The surface this binder covered was a patchwork of helices and loops, with aromatic and aliphatic side chains lying among asparagines, lysines and glutamates. It belonged to a DUF3795 domain-containing protein from Thermotogae, and the binder was a 63-residue minibinder with three helices. Every structure and outcome here came from computation, with nothing measured at the bench.

Target sequence: MRAYCGIDCFRCPVYIATVNNDDKLREETAKKWSKEINLEITAKDLVCYGCKSSQTWKMCRDCPFVKCCKGKGLDNCGECDSYPCAEINKFLKNLPEESAFLDQVHKQRFPD

Starting binder: PSKKEIVAELLKELIELAEEVGDPSAAHYAVHNVLFKKESDEAIIEELREYIRELKEKKKALQ

Predicted structure:
Amino acid sequence: MRAYCGIDCFRCPVYIATVNNDDKLREETAKKWSKEINLEITAKDLVCYGCKSSQTWKMCRDCPFVKCCKGKGLDNCGECDSYPCAEINKFLKNLPEESAFLDQVHKQRFPD
Amino acid sequence: PSKKEIVAELLKELIELAEEVGDPSAAHYAVHNVLFKKESDEAIIEELREYIRELKEKKKALQ
């Protein structure tokens, strides 16, 4: 499953823990991510059924790509005729696999 | 400090600045880049500093 922004939910530990009911992974992820982003994250904060669902991790609730894609009726940013816009370029700069996925979607949607 | 510690401190500063200027997109981008990155810690540090610089310019413009 791919997010609107190209992230593969099957590689996200929050999504994996949520759909598999894996409390051990949820707790491990909470500890690891709290350290990596210097914020307190608890296991109960880490619930996400994907950005196309109504239950996402709190850091995703203000996601501009969710808002933009839903407003335009798009399945992801690659379907936008303006892809890659300045905002998605900023997001994808260090995410080459996600960039390649959206590029492929765009090329299929808007062939020469 | 280790590169991972530098990343964590920069990200905390970035999140605080994004809140101050009312720009949640920058915090969203930075958090996801740190958590899902495939690039070196040095590349991520450069990106975080660039985002912080942009947010500081936004903050200055609001004053």
């Amino acid at each position: 499953m791919r997010a609107y922004c190209g992230i593969d939910c099957f590689r996200c530990p929050v999504y994996i823990a949520t759909v598999n009911n894996d409390d051990k992974l949820r707790e491990e992820t909470a500890k690891k991510w709290s350290k990596e982003i210097n914020l307190e994250i608890t296991a109960k904060d880490l619930v996400c059924y994907g950005c196309k669902s109504s239950q996402t991790w709190k850091m995703c609730r203000d996601c501009p790509f969710v808002k933009c894609c839903k407003g335009k009726g798009l399945d992801n940013c690659g379907e936008c005729d303006s892809y890659p816009c300045a905002e998605i370029n900023k997001f994808l700069k260090n995410l080459p696999e996600e960039s390649a996925f959206l590029d492929q979607v765009h090329k299929q949607r808007f062939p020469d | 400090p280790s590169k991972k510690e530098i990343v964590a401190e920069l990200l905390k500063e970035l999140i605080e600045l994004a809140e101050e200027v009312g720009d949640p997109s920058a915090a969203h981008y930075a958090v996801h880049n740190v958590l899902f990155k495939k690039e070196s810690d040095e590349a991520i540090i450069e990106e975080l500093r660039e985002y912080i610089r942009e947010l500081k310019e936004k903050k200055k413009a609001l004053q």

Each design was made from the best one so far, called the reference, and compared with it. The starting binder held that role first.

The F36Q edit was flagged as probably indistinguishable from the reference in predicted binding. On the binder's second helix, F36 had rested against the target's I7 and C12, whereas glutamine only grazed target L95 and E98. Giving up a nonpolar contact cost surprisingly little, perhaps because binder Y51 also settled against target K90. Phenylalanine stayed.

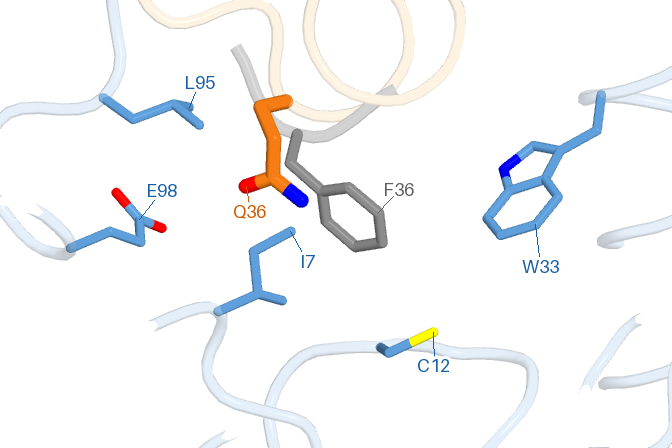
F36Q near target I7, C12, W33, L95 and E98, with the old side chain in gray, the new one in orange and target residues in blue. In every panel, a dashed line is a polar contact in that particular model; the description keeps to bonds found in a majority of the models.

Carrying I15R, the binder improved on the reference in predicted binding. The isoleucine on its first helix had scarcely reached target L39, while arginine hydrogen-bonded to the backbone of target I37 and N38. A long side chain tipped with hydrogen-bond donors suits exposed backbone carbonyls, and that probably outweighed some lost packing along the binder's second helix. This design became the reference.

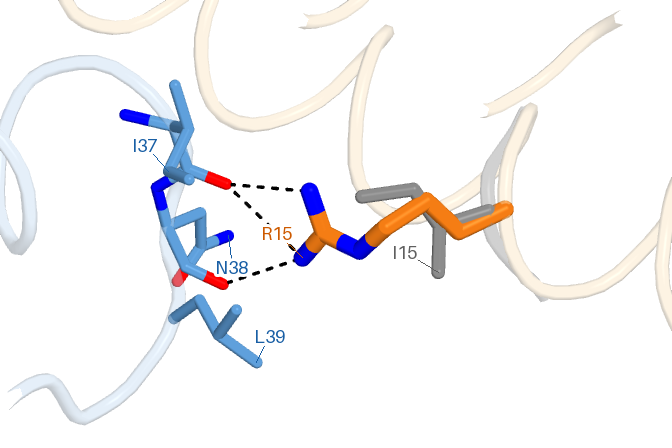
I15R beside target I37, N38 and L39.

Bearing S25R and K37S together, the binder was predicted to bind more strongly. On the second helix, R25 replaced serine's glancing contacts with packing against target P64 and a salt bridge to target E87. In the binder's following loop, S37 kept lysine's contact with target N94 and added a hydrogen bond to its backbone. Either edit could have supplied the gain, and both were carried forward.

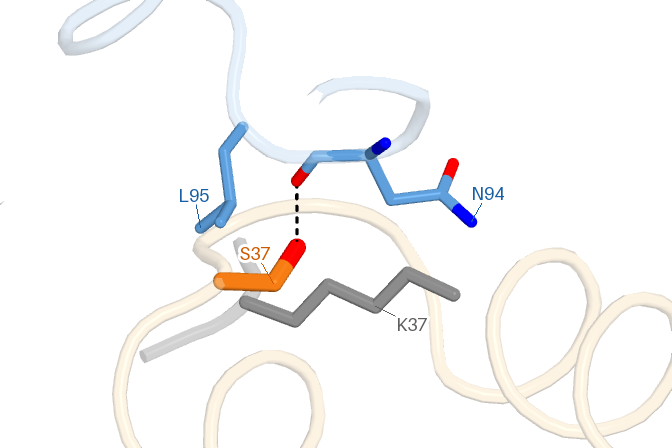
K37S beside target N94 and L95.

With K12H, the binder's modelled hold on the target was essentially unchanged. The lysine on the first helix had lain against target N38, which the shorter histidine only brushed. That contact seemed to matter little, possibly because binder A8 and R15 already held the same asparagine through hydrogen bonds. The reference kept K12.

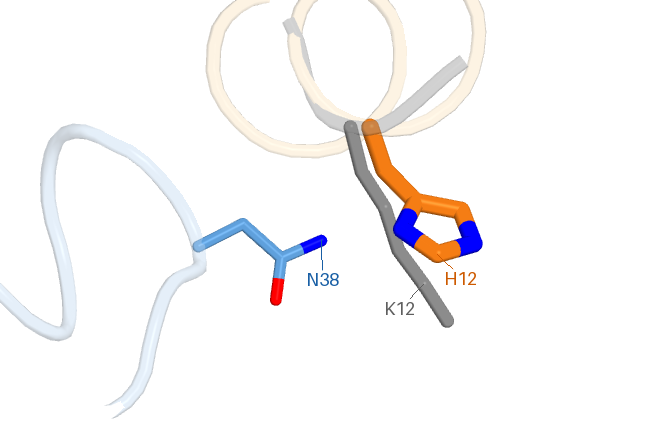
K12H next to target N38.

The prediction for A26E came out as probably tighter than the reference. Alanine had made no lasting contact from its place on the second helix, but glutamate reached target K90 and formed a salt bridge. Binder E54 also paired with that lysine, while binder E50 lost its bridge to target K93. Gathering negative charge around K90 appeared to be a worthwhile trade, and E26 joined the reference.

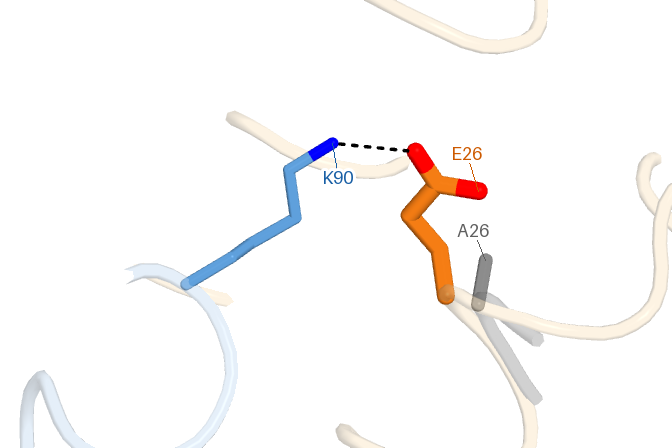
A26E next to target K90.

Carrying N33L and I44Y, the binder fell behind the reference in computed binding. Its N33, on the second helix, had hydrogen-bonded to the backbone of target F91 and touched target L95. Leucine, whose side chain cannot form such a bond, leaned on target N94 instead. On the third helix, tyrosine gave up the contact that I44 had made with that same N94. Either loss could have been responsible, and neither edit was kept.

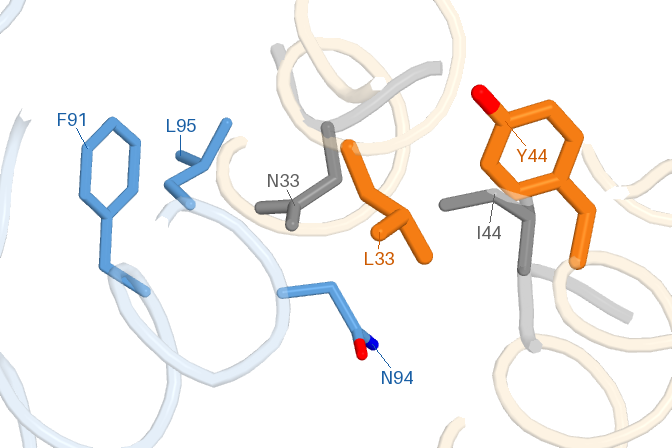
N33L and I44Y with target F91, N94 and L95.

Bearing R25N, the binder was expected to bind with about the same strength. Asparagine stayed against target P64 but lost the salt bridge to target E87, which suggested that the bridge was dispensable. It also hinted that K37S had mattered more in the earlier pair, although that edit was not tested alone. R25 remained.

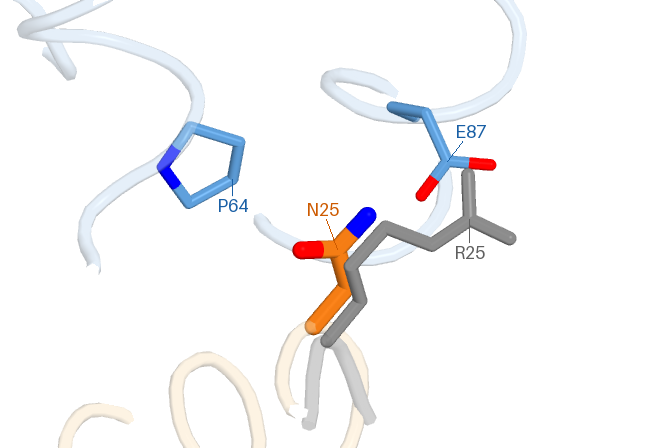
R25N with target P64 and E87.

With S37H, the predicted hold loosened sharply. Serine had nestled against target N94 and hydrogen-bonded to its backbone, whereas histidine only skimmed target N94 and L95. Binder E39 also lost its contact with target P96. The ring was probably too bulky to sit where the small hydroxyl had, disturbing the fit of the loop. The reference kept S37.

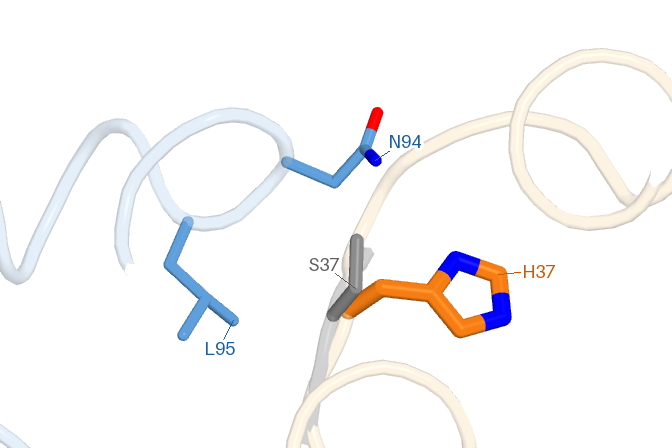
S37H beside target N94 and L95.

F36Y registered as probably no different from the reference in predicted binding. Tyrosine lay against target I7, C12 and W33 just as phenylalanine had, and its hydroxyl found no hydrogen-bond partner on the target. Taken with the glutamine result, this made binder position 36 look tolerant despite its nonpolar surroundings. The edit was not adopted.

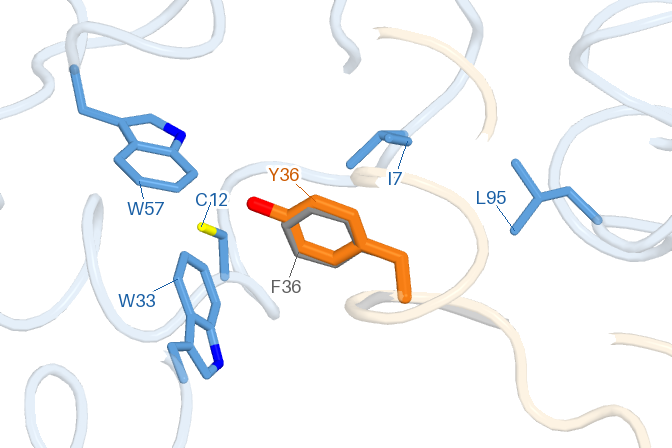
F36Y among target I7, C12, W33, W57 and L95.

Carrying Y29R, the binder was impaired in modelled binding relative to the reference. From the second helix, tyrosine had spread across target P64, F65, E87, K90 and F91 and hydrogen-bonded to E87. Arginine retained only the contacts with K90 and F91, and it put a positive charge near that lysine. Lost aromatic packing and charge repulsion both plausibly contributed, and Y29 stayed.

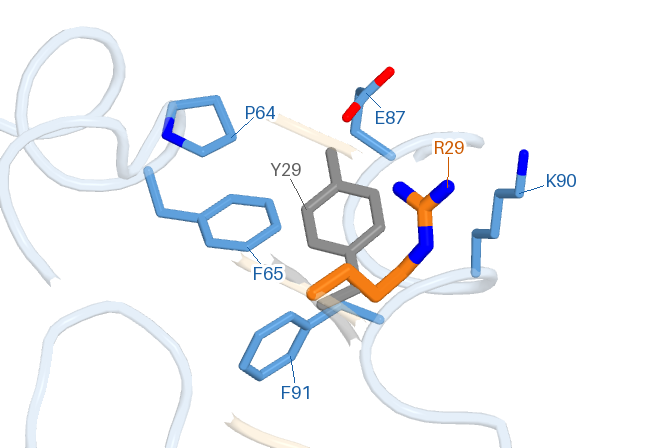
Y29R among target P64, F65, E87, K90 and F91.

Bearing S37G and Y51F, the binder was predicted to bind less strongly. Each edit removed a hydroxyl. Glycine in the loop lost the hydrogen bond to the backbone of target N94, while phenylalanine on the third helix still touched target K90 but no longer bonded to its backbone. A new bond from binder N33 to the target N94 backbone apparently did not compensate. The cost could not be divided between the edits, and both were dropped.

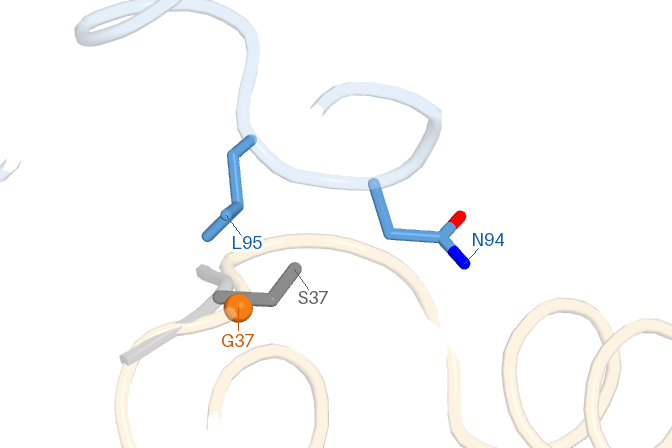
S37G beside target N94 and L95.

With R25H, the computed hold on the target stayed about the same. Like asparagine before it, histidine kept the contact with target P64 and gave up the salt bridge to target E87. This strengthened the inference that binder position 25 did not need a positive charge. The reference was left as it was.

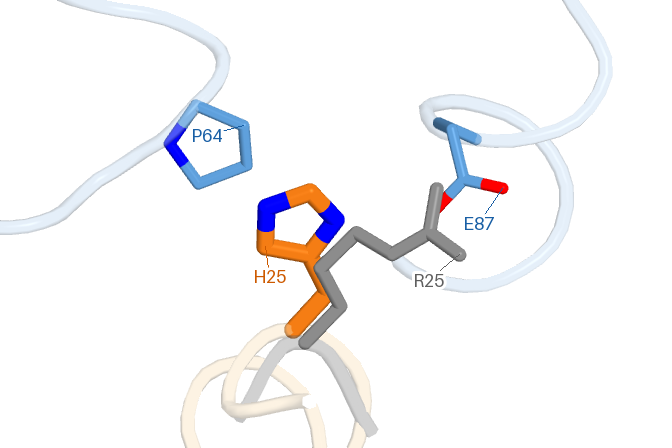
R25H with target P64 and E87.

The pair N33E and E39R was flagged as probably far looser than the reference in predicted binding. Both new side chains hydrogen-bonded to target N94, but binder position 33 lost its bond to the target F91 backbone, and loop position 39 lost contact with target P96. A charged glutamate cannot donate a hydrogen bond to a carbonyl as asparagine can, which offered one explanation, though the charge reversal at 39 may also have hurt. Neither edit went forward.

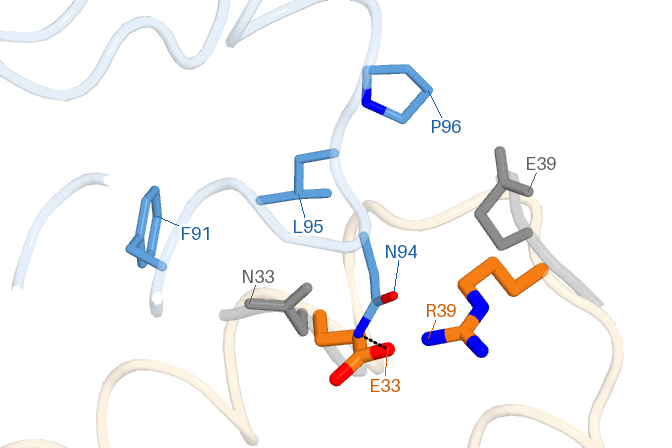
N33E and E39R with target F91, N94, L95 and P96.

Carrying K38S, the binder matched the reference in predicted binding. The loop lysine had formed a salt bridge with target E97 while sitting close to the positive charge of target R11. Serine hardly reached E97, so an attraction and a repulsion disappeared together and may have cancelled. K38 was retained.

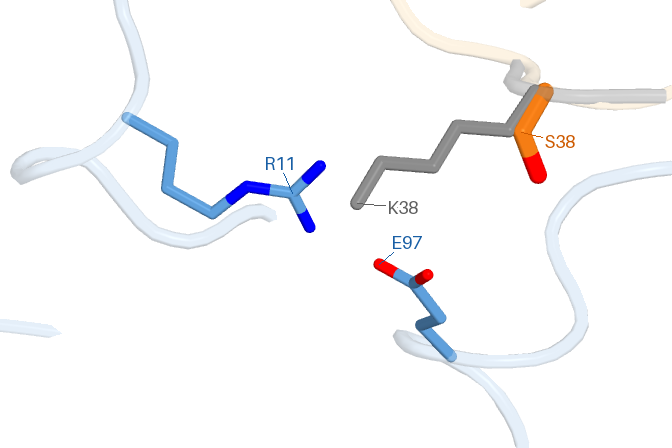
K38S near target R11 and E97.

Bearing R25W, the binder was expected to bind much less strongly. Tryptophan lay across target D62, C63 and P64, the bridge to target E87 vanished, and binder H28 came away from P64. Those losses did not explain the result, since R25H had shared them without penalty. The large, rigid indole may simply have fitted poorly here, and the design was set aside.

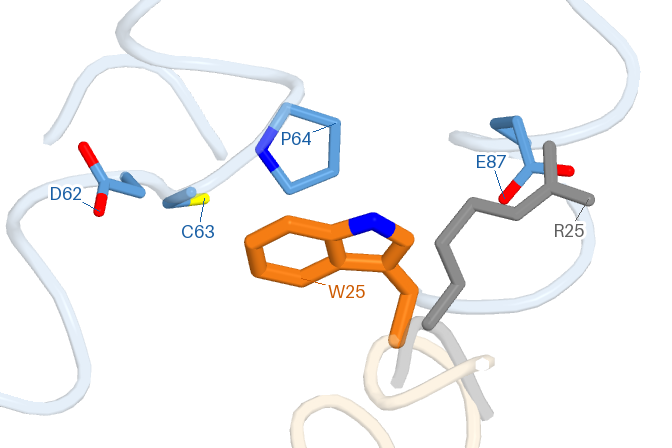
R25W with target D62, C63, P64 and E87.

With H32F, the binder's predicted hold tightened. Histidine on the second helix had touched target I7 and F91. Phenylalanine kept those contacts and extended them to target W57, M59 and C60. These neighbors are largely nonpolar, so a hydrocarbon ring probably suited them better than histidine, whose nitrogens are costly to bury without hydrogen-bond partners. F32 entered the reference.

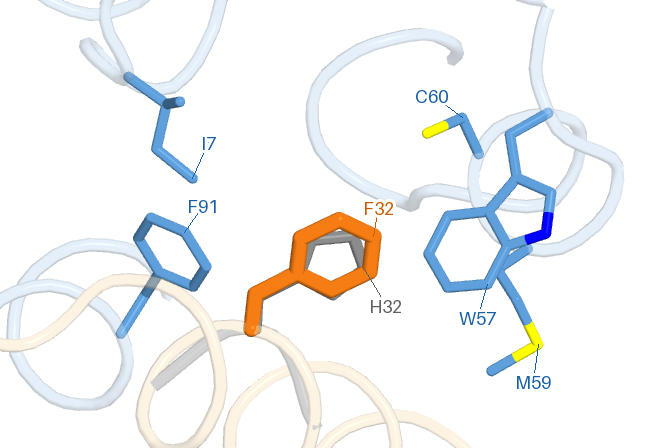
H32F among target I7, W57, M59, C60 and F91.

V7I and L11M together came out as probably level with the reference in modelled binding. Both sat on the first helix, where I7 made only a faint new contact with target E36 and M11 rested on target I37 as leucine had. These conservative swaps seemed to offer the target much the same surface, and they were not kept.

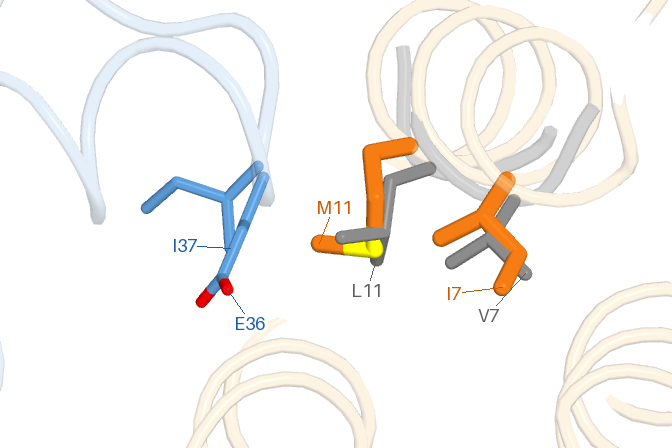
V7I and L11M beside target E36 and I37.

Carrying Y51W, the binder was greatly impaired in predicted binding. Tyrosine on the third helix had hydrogen-bonded to the backbone of target K90, while tryptophan lay against that residue without the bond. Contacts shifted elsewhere too, with binder S37 losing its packing against target N94 and binder A8 its backbone bond to target N38. The missing hydroxyl and added bulk were both likely causes, consistent with the decline in the design containing Y51F. Y51 stayed.

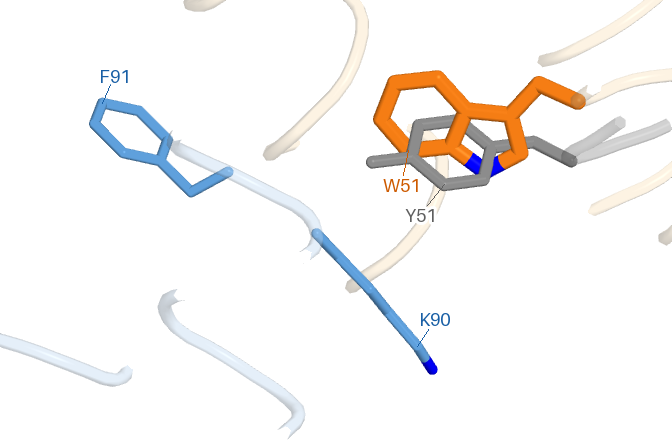
Y51W beside target K90 and F91.

The best design overall was therefore the one that added H32F to I15R, S25R, K37S and A26E. Its predicted binding was far better than that of the starting binder, and its interface was modelled with confidence.

Final binder: PSKKEIVAELLKELRELAEEVGDPREAHYAVFNVLFSKESDEAIIEELREYIRELKEKKKALQ

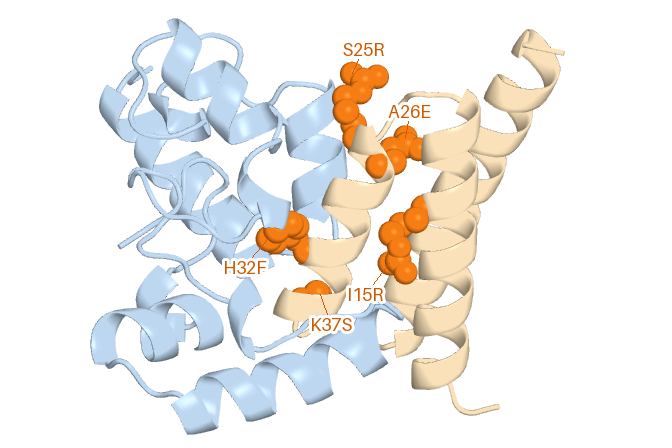
The final complex, with the target in pale blue, the binder in pale orange and the side chains that differ from the start as orange spheres.

Against this target, the predictions favored a second helix with well-placed aromatic rings: phenylalanine at binder position 32 for the nonpolar patch around target I7, W57 and F91, and tyrosine at 29 for the surface around target P64, F65 and E87. They also favored hydrogen bonds to the target's backbone, from binder R15 to target I37 and N38, from binder S37 to target N94, and from binder Y51 to target K90. Binder N33 probably belonged in this group, though it was only changed alongside other edits. Near target K90, the preferred charge was negative, as supplied by binder E26.

The predictions left room for variation at binder positions 7, 11, 12, 36 and 38, and accepted arginine, asparagine or histidine at 25. They disfavored tryptophan at 25 or 51, histidine in place of the small serine at 37, and arginine at 29, next to the target's lysine. Designs that gave up a side chain's hydrogen bond to the backbone of target K90, F91 or N94 consistently fared worse, even when new contacts formed nearby.